Researcher: The target is the bacterial divalent-cation tolerance protein CutA, with this sequence: MILVATTTPDRATADAIAAALVEQRLAACVQISGPITSVYRWEGAVETGQEWLCTAKTTAERWLEVERLVTELHPYETPELIATPITHASPVYAEWLREQVAESAGRSR

The starting design is a 72-residue minibinder: SSRQRLVELLTRFIEAFNDRRRGNEEKIEKMARKLDRFTRRTFGDDVVYRIVVARDEQGRAYIDADIRLVNQ

Predicted starting complex, target first:
């Protein structure tokens, strides 16, 4: 299981990505946090801006499909899109998570 | 339906993108192509849609979109 994080420049983008991921069974759930403050270096300068954070819970088997969906909807050329392993989860939650994303493979292919 | 909700959220996304990028021809054209691929892959035969680059009265590029589910 993996936690996937991406940041968006506006709430409408976060809403569309989150809804698309859950609708297509590519994520079991997505939390939208925001506005958040982002601090980063861009073209030689340190910038500060507002963004929205999507945190999606899914399986490693869904990664390529998640990446494709996010990059298609994301307004940036190189969006923040990373995954971290979920090393521990409660058995009931893990079972529910896998059930939410199990049937999308037949529809996506 | 949840697919209809996704169409509604895509419409709001397109409006927000236009608000941020209207007149930026390169970004408008690129997003229109990405939305075309996304819509076709996501909905397949269940959608009739038009996603095109249009121009306003000042000649500024924007995405003109109409997305409809055929089984609604």
């Amino acid at each position: 299981m993996i936690l996937v994080a991406t940041t968006t420049p506006d709430r409408a983008t976060a809403d569309a990505i989150a809804a698309a991921l859950v609708e297509q069974r590519l994520a079991a759930c997505v939390q939208i946090s925001g506005p958040i403050t982002s601090v980063y270096r861009w073209e030689g300068a340190v910038e500060t801006g507002q963004e929205w954070l999507c945190t999606a819970k899914t399986t490693a088997e869904r990664w390529l499909e998640v990446e494709r969906l996010v990059t298609e909807l994301h307004p940036y050329e190189t969006p923040e899109l990373i995954a971290t392993p979920i090393t521990h989860a409660s058995p009931v939650y893990a079972e529910w998570l896998r059930e939410q994303v199990a049937e999308s493979a037949g529809r996506s292919r | 339906s949840s697919r209809q909700r996704l169409v509604e959220l895509l419409t709001r996304f397109i409006e927000a993108f236009n608000d941020r990028r209207r007149g930026n021809e390169e970004k408008i054209e690129k997003m229109a192509r990405k939305l075309d691929r996304f819509t076709r892959r996501t909905f397949g035969d269940d959608v009739v849609y038009r996603i095109v680059v249009a121009r306003d009265e000042q000649g500024r590029a924007y995405i003109d979109a109409d997305i409809r589910l055929v089984n609604q």

Where does it sit?

Modeller: On a patch of target helices and loops. The helices contribute T13, D15, A16, A19, A20, E23 and Q24, along with R68, L69 and T71 to L73. The loops supply P9, D10 and H74 to E77. All structures and effects here are computed by a prediction model, and none has experimental confirmation.

The binder's first helix lays L6, L9, F13 and F17 across this surface, flanked by polar contacts from S2 and R20. Its second helix adds K30, M31, K34, F38, R41 and T42. That design is the current lead, and each new design is made from whichever one leads at the time and compared with it.

Researcher: What does the replacement V48D do in the binder?

Modeller: It is predicted to be tolerated, with essentially no change. Position 48 is on the binder's first strand, where neither valine nor aspartate makes lasting contact with the target, so the new charge has no obvious partner there. The current lead stays.

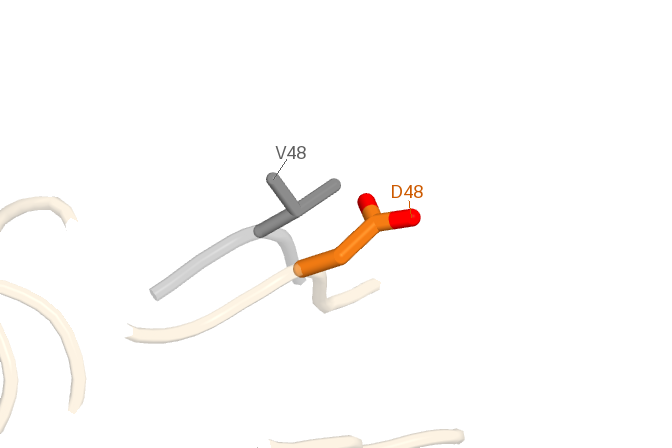
V48D, with the old side chain gray and the new one orange; target residues, blue in close-ups, are too distant to be drawn here. The close-ups each come from a single predicted structure, whose polar contacts are dashed; the text counts only contacts that most of the models share.

Researcher: How about L9V together with F38N?

Modeller: The pair is predicted to be severely damaging. In the current lead, L9 on the first helix lies against target D15, and F38 on the second covers target A20, L69, E72 and L73. The new design has no reliable placement on the target. Trading an aromatic ring for a small polar amide could leave that largely nonpolar patch uncovered, but the shorter valine may also contribute.

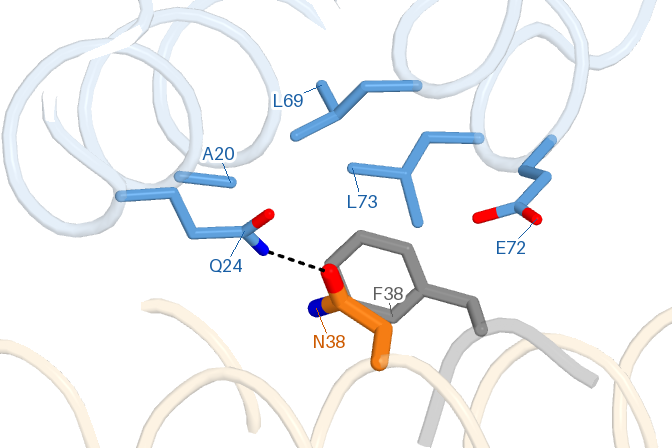
F38N beside target A20, Q24, L69, E72 and L73.

Researcher: And K30P with F38M?

Modeller: This too is predicted to be very damaging, and the model cannot settle on a bound arrangement. Binder K30 normally forms a salt bridge with target E77. Proline removes the charge and tends to disrupt helices, while methionine is nonpolar but lacks the broad face of F38. Either could be responsible, so neither design is moved by a change we can pin on F38 alone.

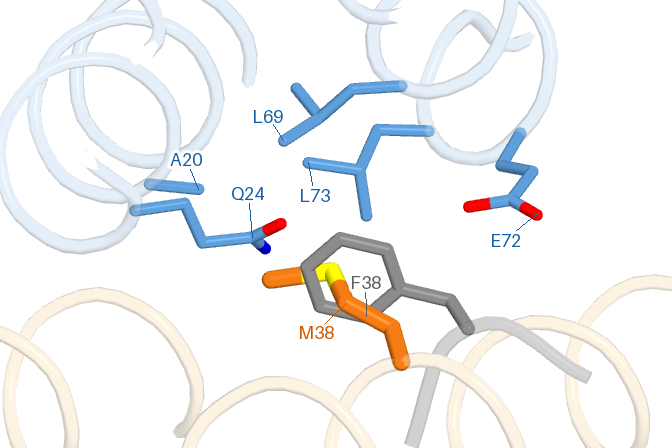
F38M with target A20, Q24, L69, E72 and L73.

Researcher: What happens with L6W?

Modeller: It is predicted to be strongly damaging. Tryptophan touches the same target residues as leucine, A19, A20 and E23. However, binder S2 loses its hydrogen bond to target E23, and binder R41 moves off target R68. The bulky ring may be shifting the binder on the surface.

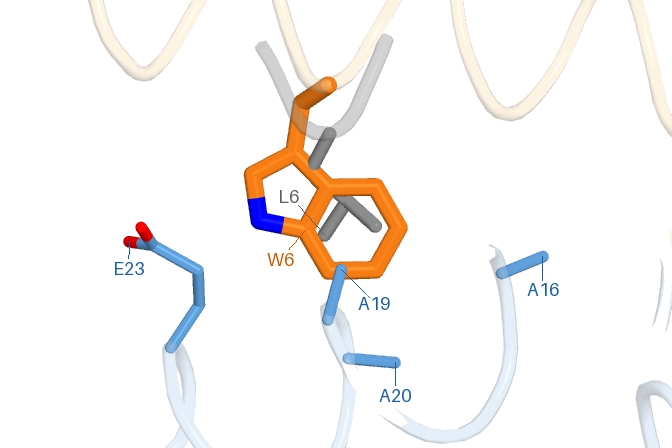
L6W next to target A16, A19, A20 and E23.

Researcher: What about R21Q and K30R?

Modeller: Together they are predicted to be advantageous, and this design becomes the current lead. Binder position 21, on the first helix, has no persistent target contact before or after. R30 keeps a positive side chain against acidic target E77, although the lysine's salt bridge is absent from this particular model. The contacts don't explain the gain, and neither replacement can take the credit alone.

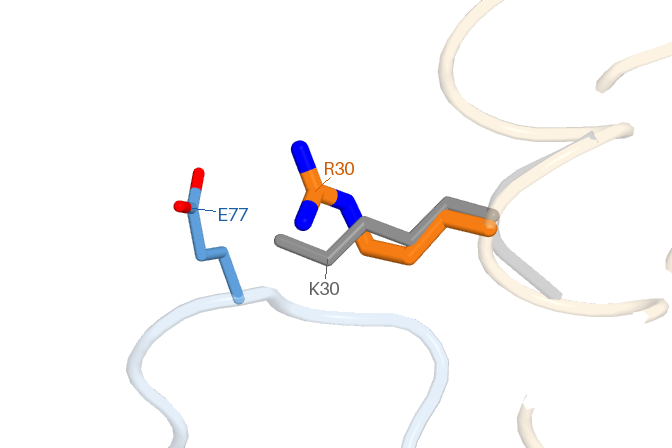
K30R alongside target E77.

Researcher: Suppose the binder takes L6A and F17L.

Modeller: That is predicted to be highly damaging, leaving no dependable model of the complex. Binder L6 covers target A19, A20 and E23, and F17 rests on target P75, a common pairing of aromatic and proline rings. Both replacements shrink nonpolar side chains, so they may remove support near both ends of the first helix.

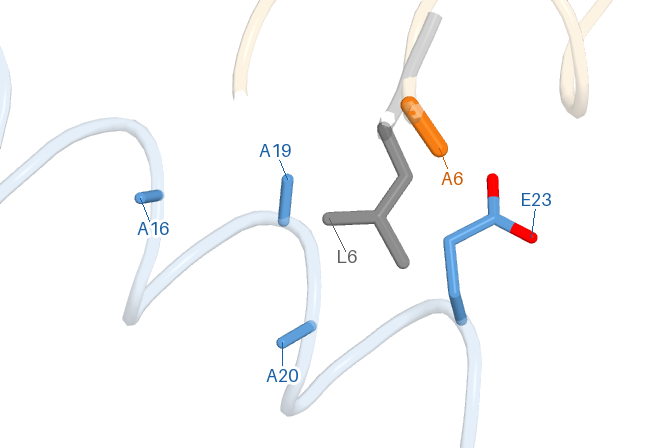
L6A near target A16, A19, A20 and E23.

Researcher: How do A16R and R20K fare?

Modeller: They are predicted to be damaging. On the first helix, binder A16 only grazes target D10 and A12, whereas arginine presses against A12. Binder R20 lies on target P9 and forms a salt bridge with D10. Lysine keeps that bridge and hydrogen bonds to the P9 backbone, but binder F13 loses contact with target A16. Crowding by the new arginine is one possibility, though the two effects can't be separated. The current lead is unchanged.

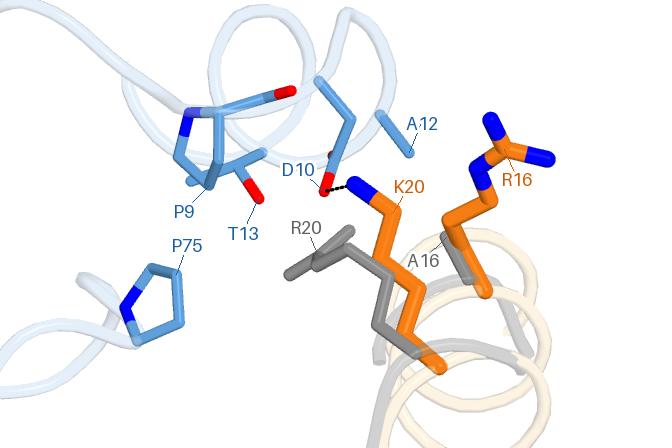
R20K and A16R among target P9, D10, A12, T13 and P75.

Researcher: And R20I on its own?

Modeller: It is predicted to be severely damaging. Isoleucine only brushes target D10, giving up the salt bridge and the contact with P9, and binder F13 again comes away from target A16. This suggests that reaching the acidic loop takes a long, positively charged side chain.

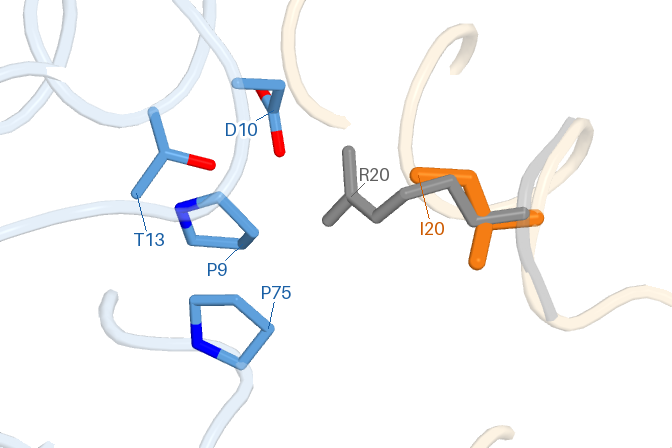
R20I with target P9, D10, T13 and P75.

Researcher: What does A16Y do in the binder?

Modeller: This replacement is predicted to be very damaging, and the binder's position becomes uncertain. The alanine sits just at the edge of contact with target D10 and A12. There is probably too little room for a tyrosine ring, which would also fit the result for the design containing arginine here.

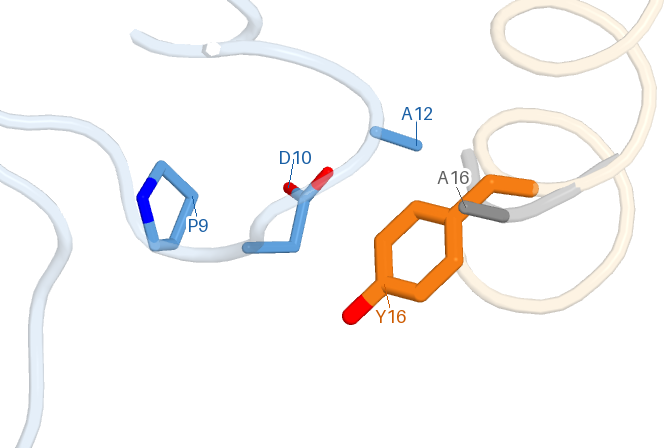
A16Y beside target P9, D10 and A12.

Researcher: What about F13Y combined with R41W?

Modeller: The combination is predicted to be strongly damaging. Binder F13 touches target T13 and A16. Tyrosine adds A12, L73 and P75, with a hydrogen bond to the L73 backbone. On the second helix, W41 stays against target R68 and removes a pairing of like charges, but it loses the salt bridge to target E72, which binder R37 takes up. Burying a hydroxyl or losing R41 might be the cost. In either case, broader contact does not guarantee a better prediction.

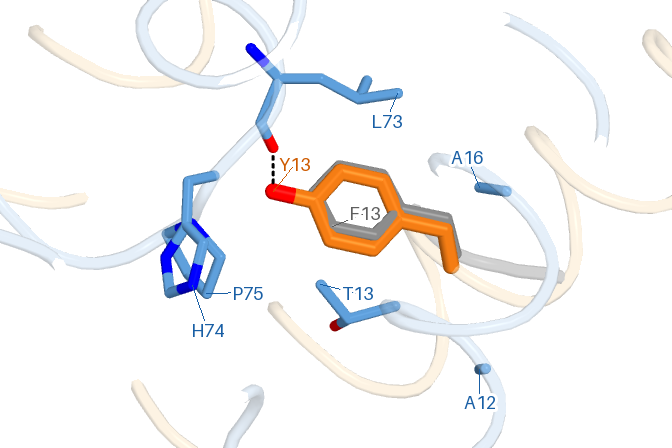
F13Y amid target A12, T13, A16, L73, H74 and P75.

Researcher: How does L6N compare?

Modeller: It is predicted to be highly damaging. Asparagine makes only glancing contact with target A19 and E23 and leaves A20. Binder R20 gains a hydrogen bond to the target's P9 backbone, but binder F13 loses target A16, and binder E26 approaches the similarly charged target E77. Taken with tryptophan and the design containing alanine, this suggests that position 6 suits a medium-sized nonpolar side chain.

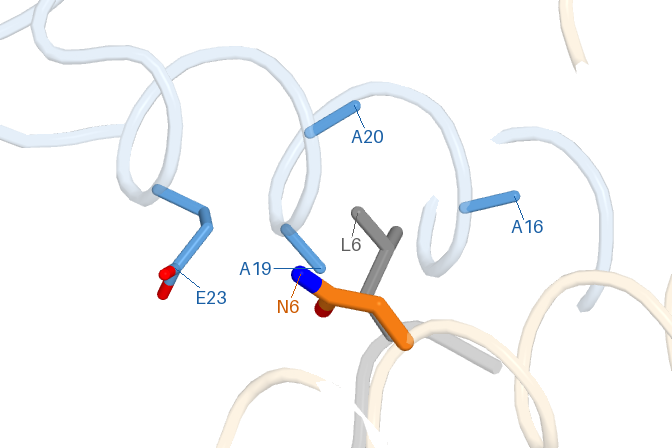
L6N near target A16, A19, A20 and E23.

Researcher: And T39I with V48D?

Modeller: This design is predicted to be advantageous and takes over as the current lead, carrying both replacements. Neither position 39, on the binder's second helix, nor position 48 stays in touch with the target before or after, so the contacts offer no explanation. V48D alone made little difference in the starting design. That hints at an effect of isoleucine within the binder, but T39I is never seen by itself.

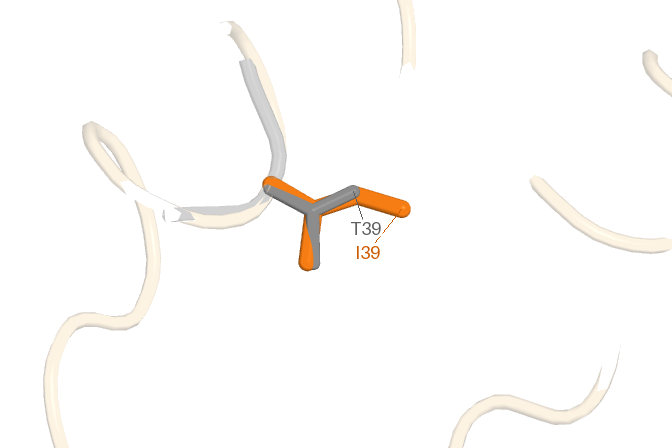
T39I, with no target residue near enough to be drawn.

Researcher: What comes of E26W and K34I?

Modeller: They are predicted to be severely damaging. Both are on the binder's second helix. W26 removes a negative charge near target E77 but scarcely reaches it. I34 still touches target E72, yet cannot make the hydrogen bonds that lysine donates to the backbone of T71 and H74. Binder R30 also loses E77, with which it has a salt bridge in the current lead, and M31 leaves target P75, while F13 and M31 gain target L73. Losing lysine's hold on the backbone is a plausible cause, though tryptophan may share the blame.

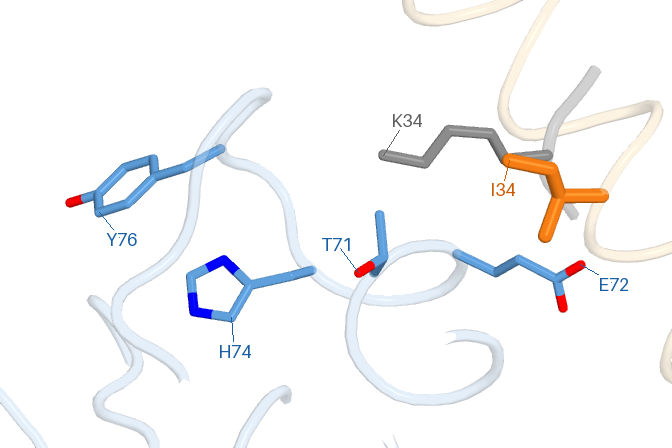
K34I with target T71, E72, H74 and Y76.

Researcher: What about F13L?

Modeller: It is predicted to be advantageous, giving a new current lead. Leucine keeps phenylalanine's contacts with target T13 and A16 and adds L73. Binder L9 now reaches target A16, and binder M31 moves from target P75 to L73 and H74. A smaller, branched nonpolar side chain seems to let the helices settle more snugly.

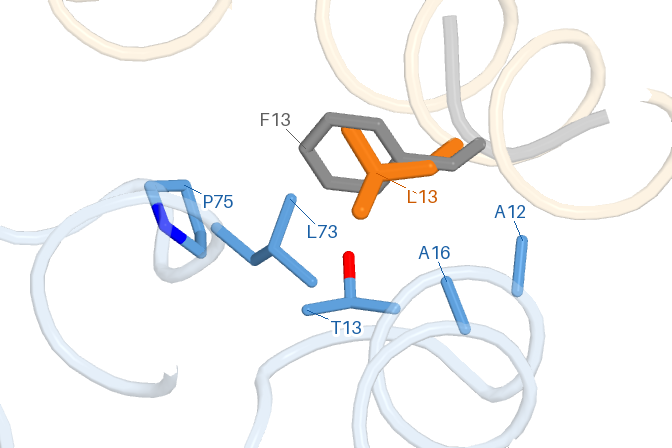
F13L among target A12, T13, A16, L73 and P75.

Researcher: And L13W with A16M in the binder?

Modeller: That pair is predicted to be very damaging, with no convincing bound arrangement. In the current lead, L13 fits against target T13, A16 and L73, and binder A16 now rests on target D10. Both replacements add bulk where space appears limited, and either could prevent a close approach.

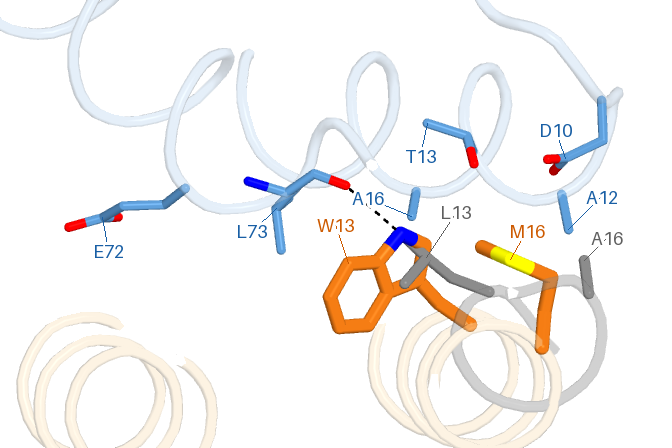
L13W and A16M with target D10, A12, T13, A16, E72 and L73.

Researcher: What does R37Y do?

Modeller: It is predicted to be tolerated, with no real gain or loss. Binder R37, on the second helix, makes only marginal contact with target E72, while tyrosine lies against it. The added contact seems to matter little, and the current lead keeps its arginine.

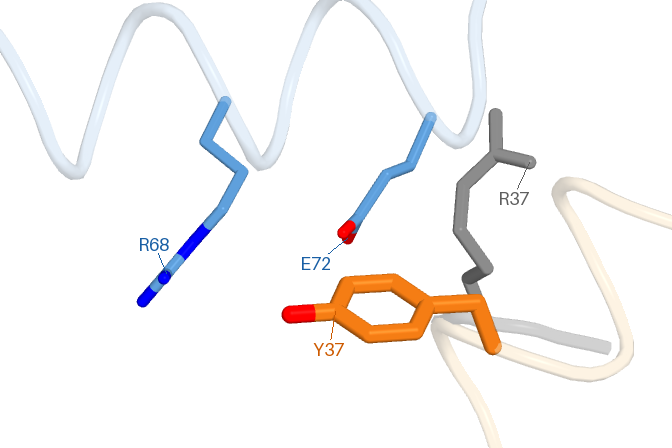
R37Y beside target R68 and E72.

Researcher: Which design is best overall?

Modeller: The one carrying F13L, R21Q, K30R, T39I and V48D. It is predicted to be far better than the start, and its interface is modelled with confidence. Its sequence is: SSRQRLVELLTRLIEAFNDRQRGNEEKIERMARKLDRFIRRTFGDDVDYRIVVARDEQGRAYIDADIRLVNQ

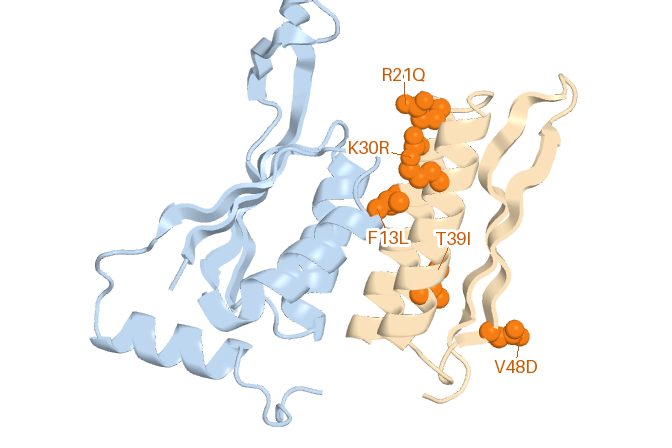
The final complex, with the target pale blue, the binder pale orange and side chains that differ from the start as orange spheres.

Researcher: So what does this target want from a binder?

Modeller: The predictions favor a close-fitting nonpolar centre. That means leucine at binder position 6 over target A19 and A20, leucine at 13 against target T13, A16 and L73, and a small residue at binder position 16. Binder L9, F17 and F38 complete this surface, although the evidence for them comes only from paired replacements, and M31 adjoins it.

Around that centre, the predictions favor long positive side chains: binder R20 at target D10, R30 at E77, K34 at the backbone of T71 and H74, and R41 at E72. Only R20 has support from a single replacement. Binder S2 and T42 add hydrogen bonds to target E23 and Q24, but are never varied. The predictions argue against bulky rings at binder positions 6, 13 and 16, asparagine at 6, and stripping positive charge from the rim.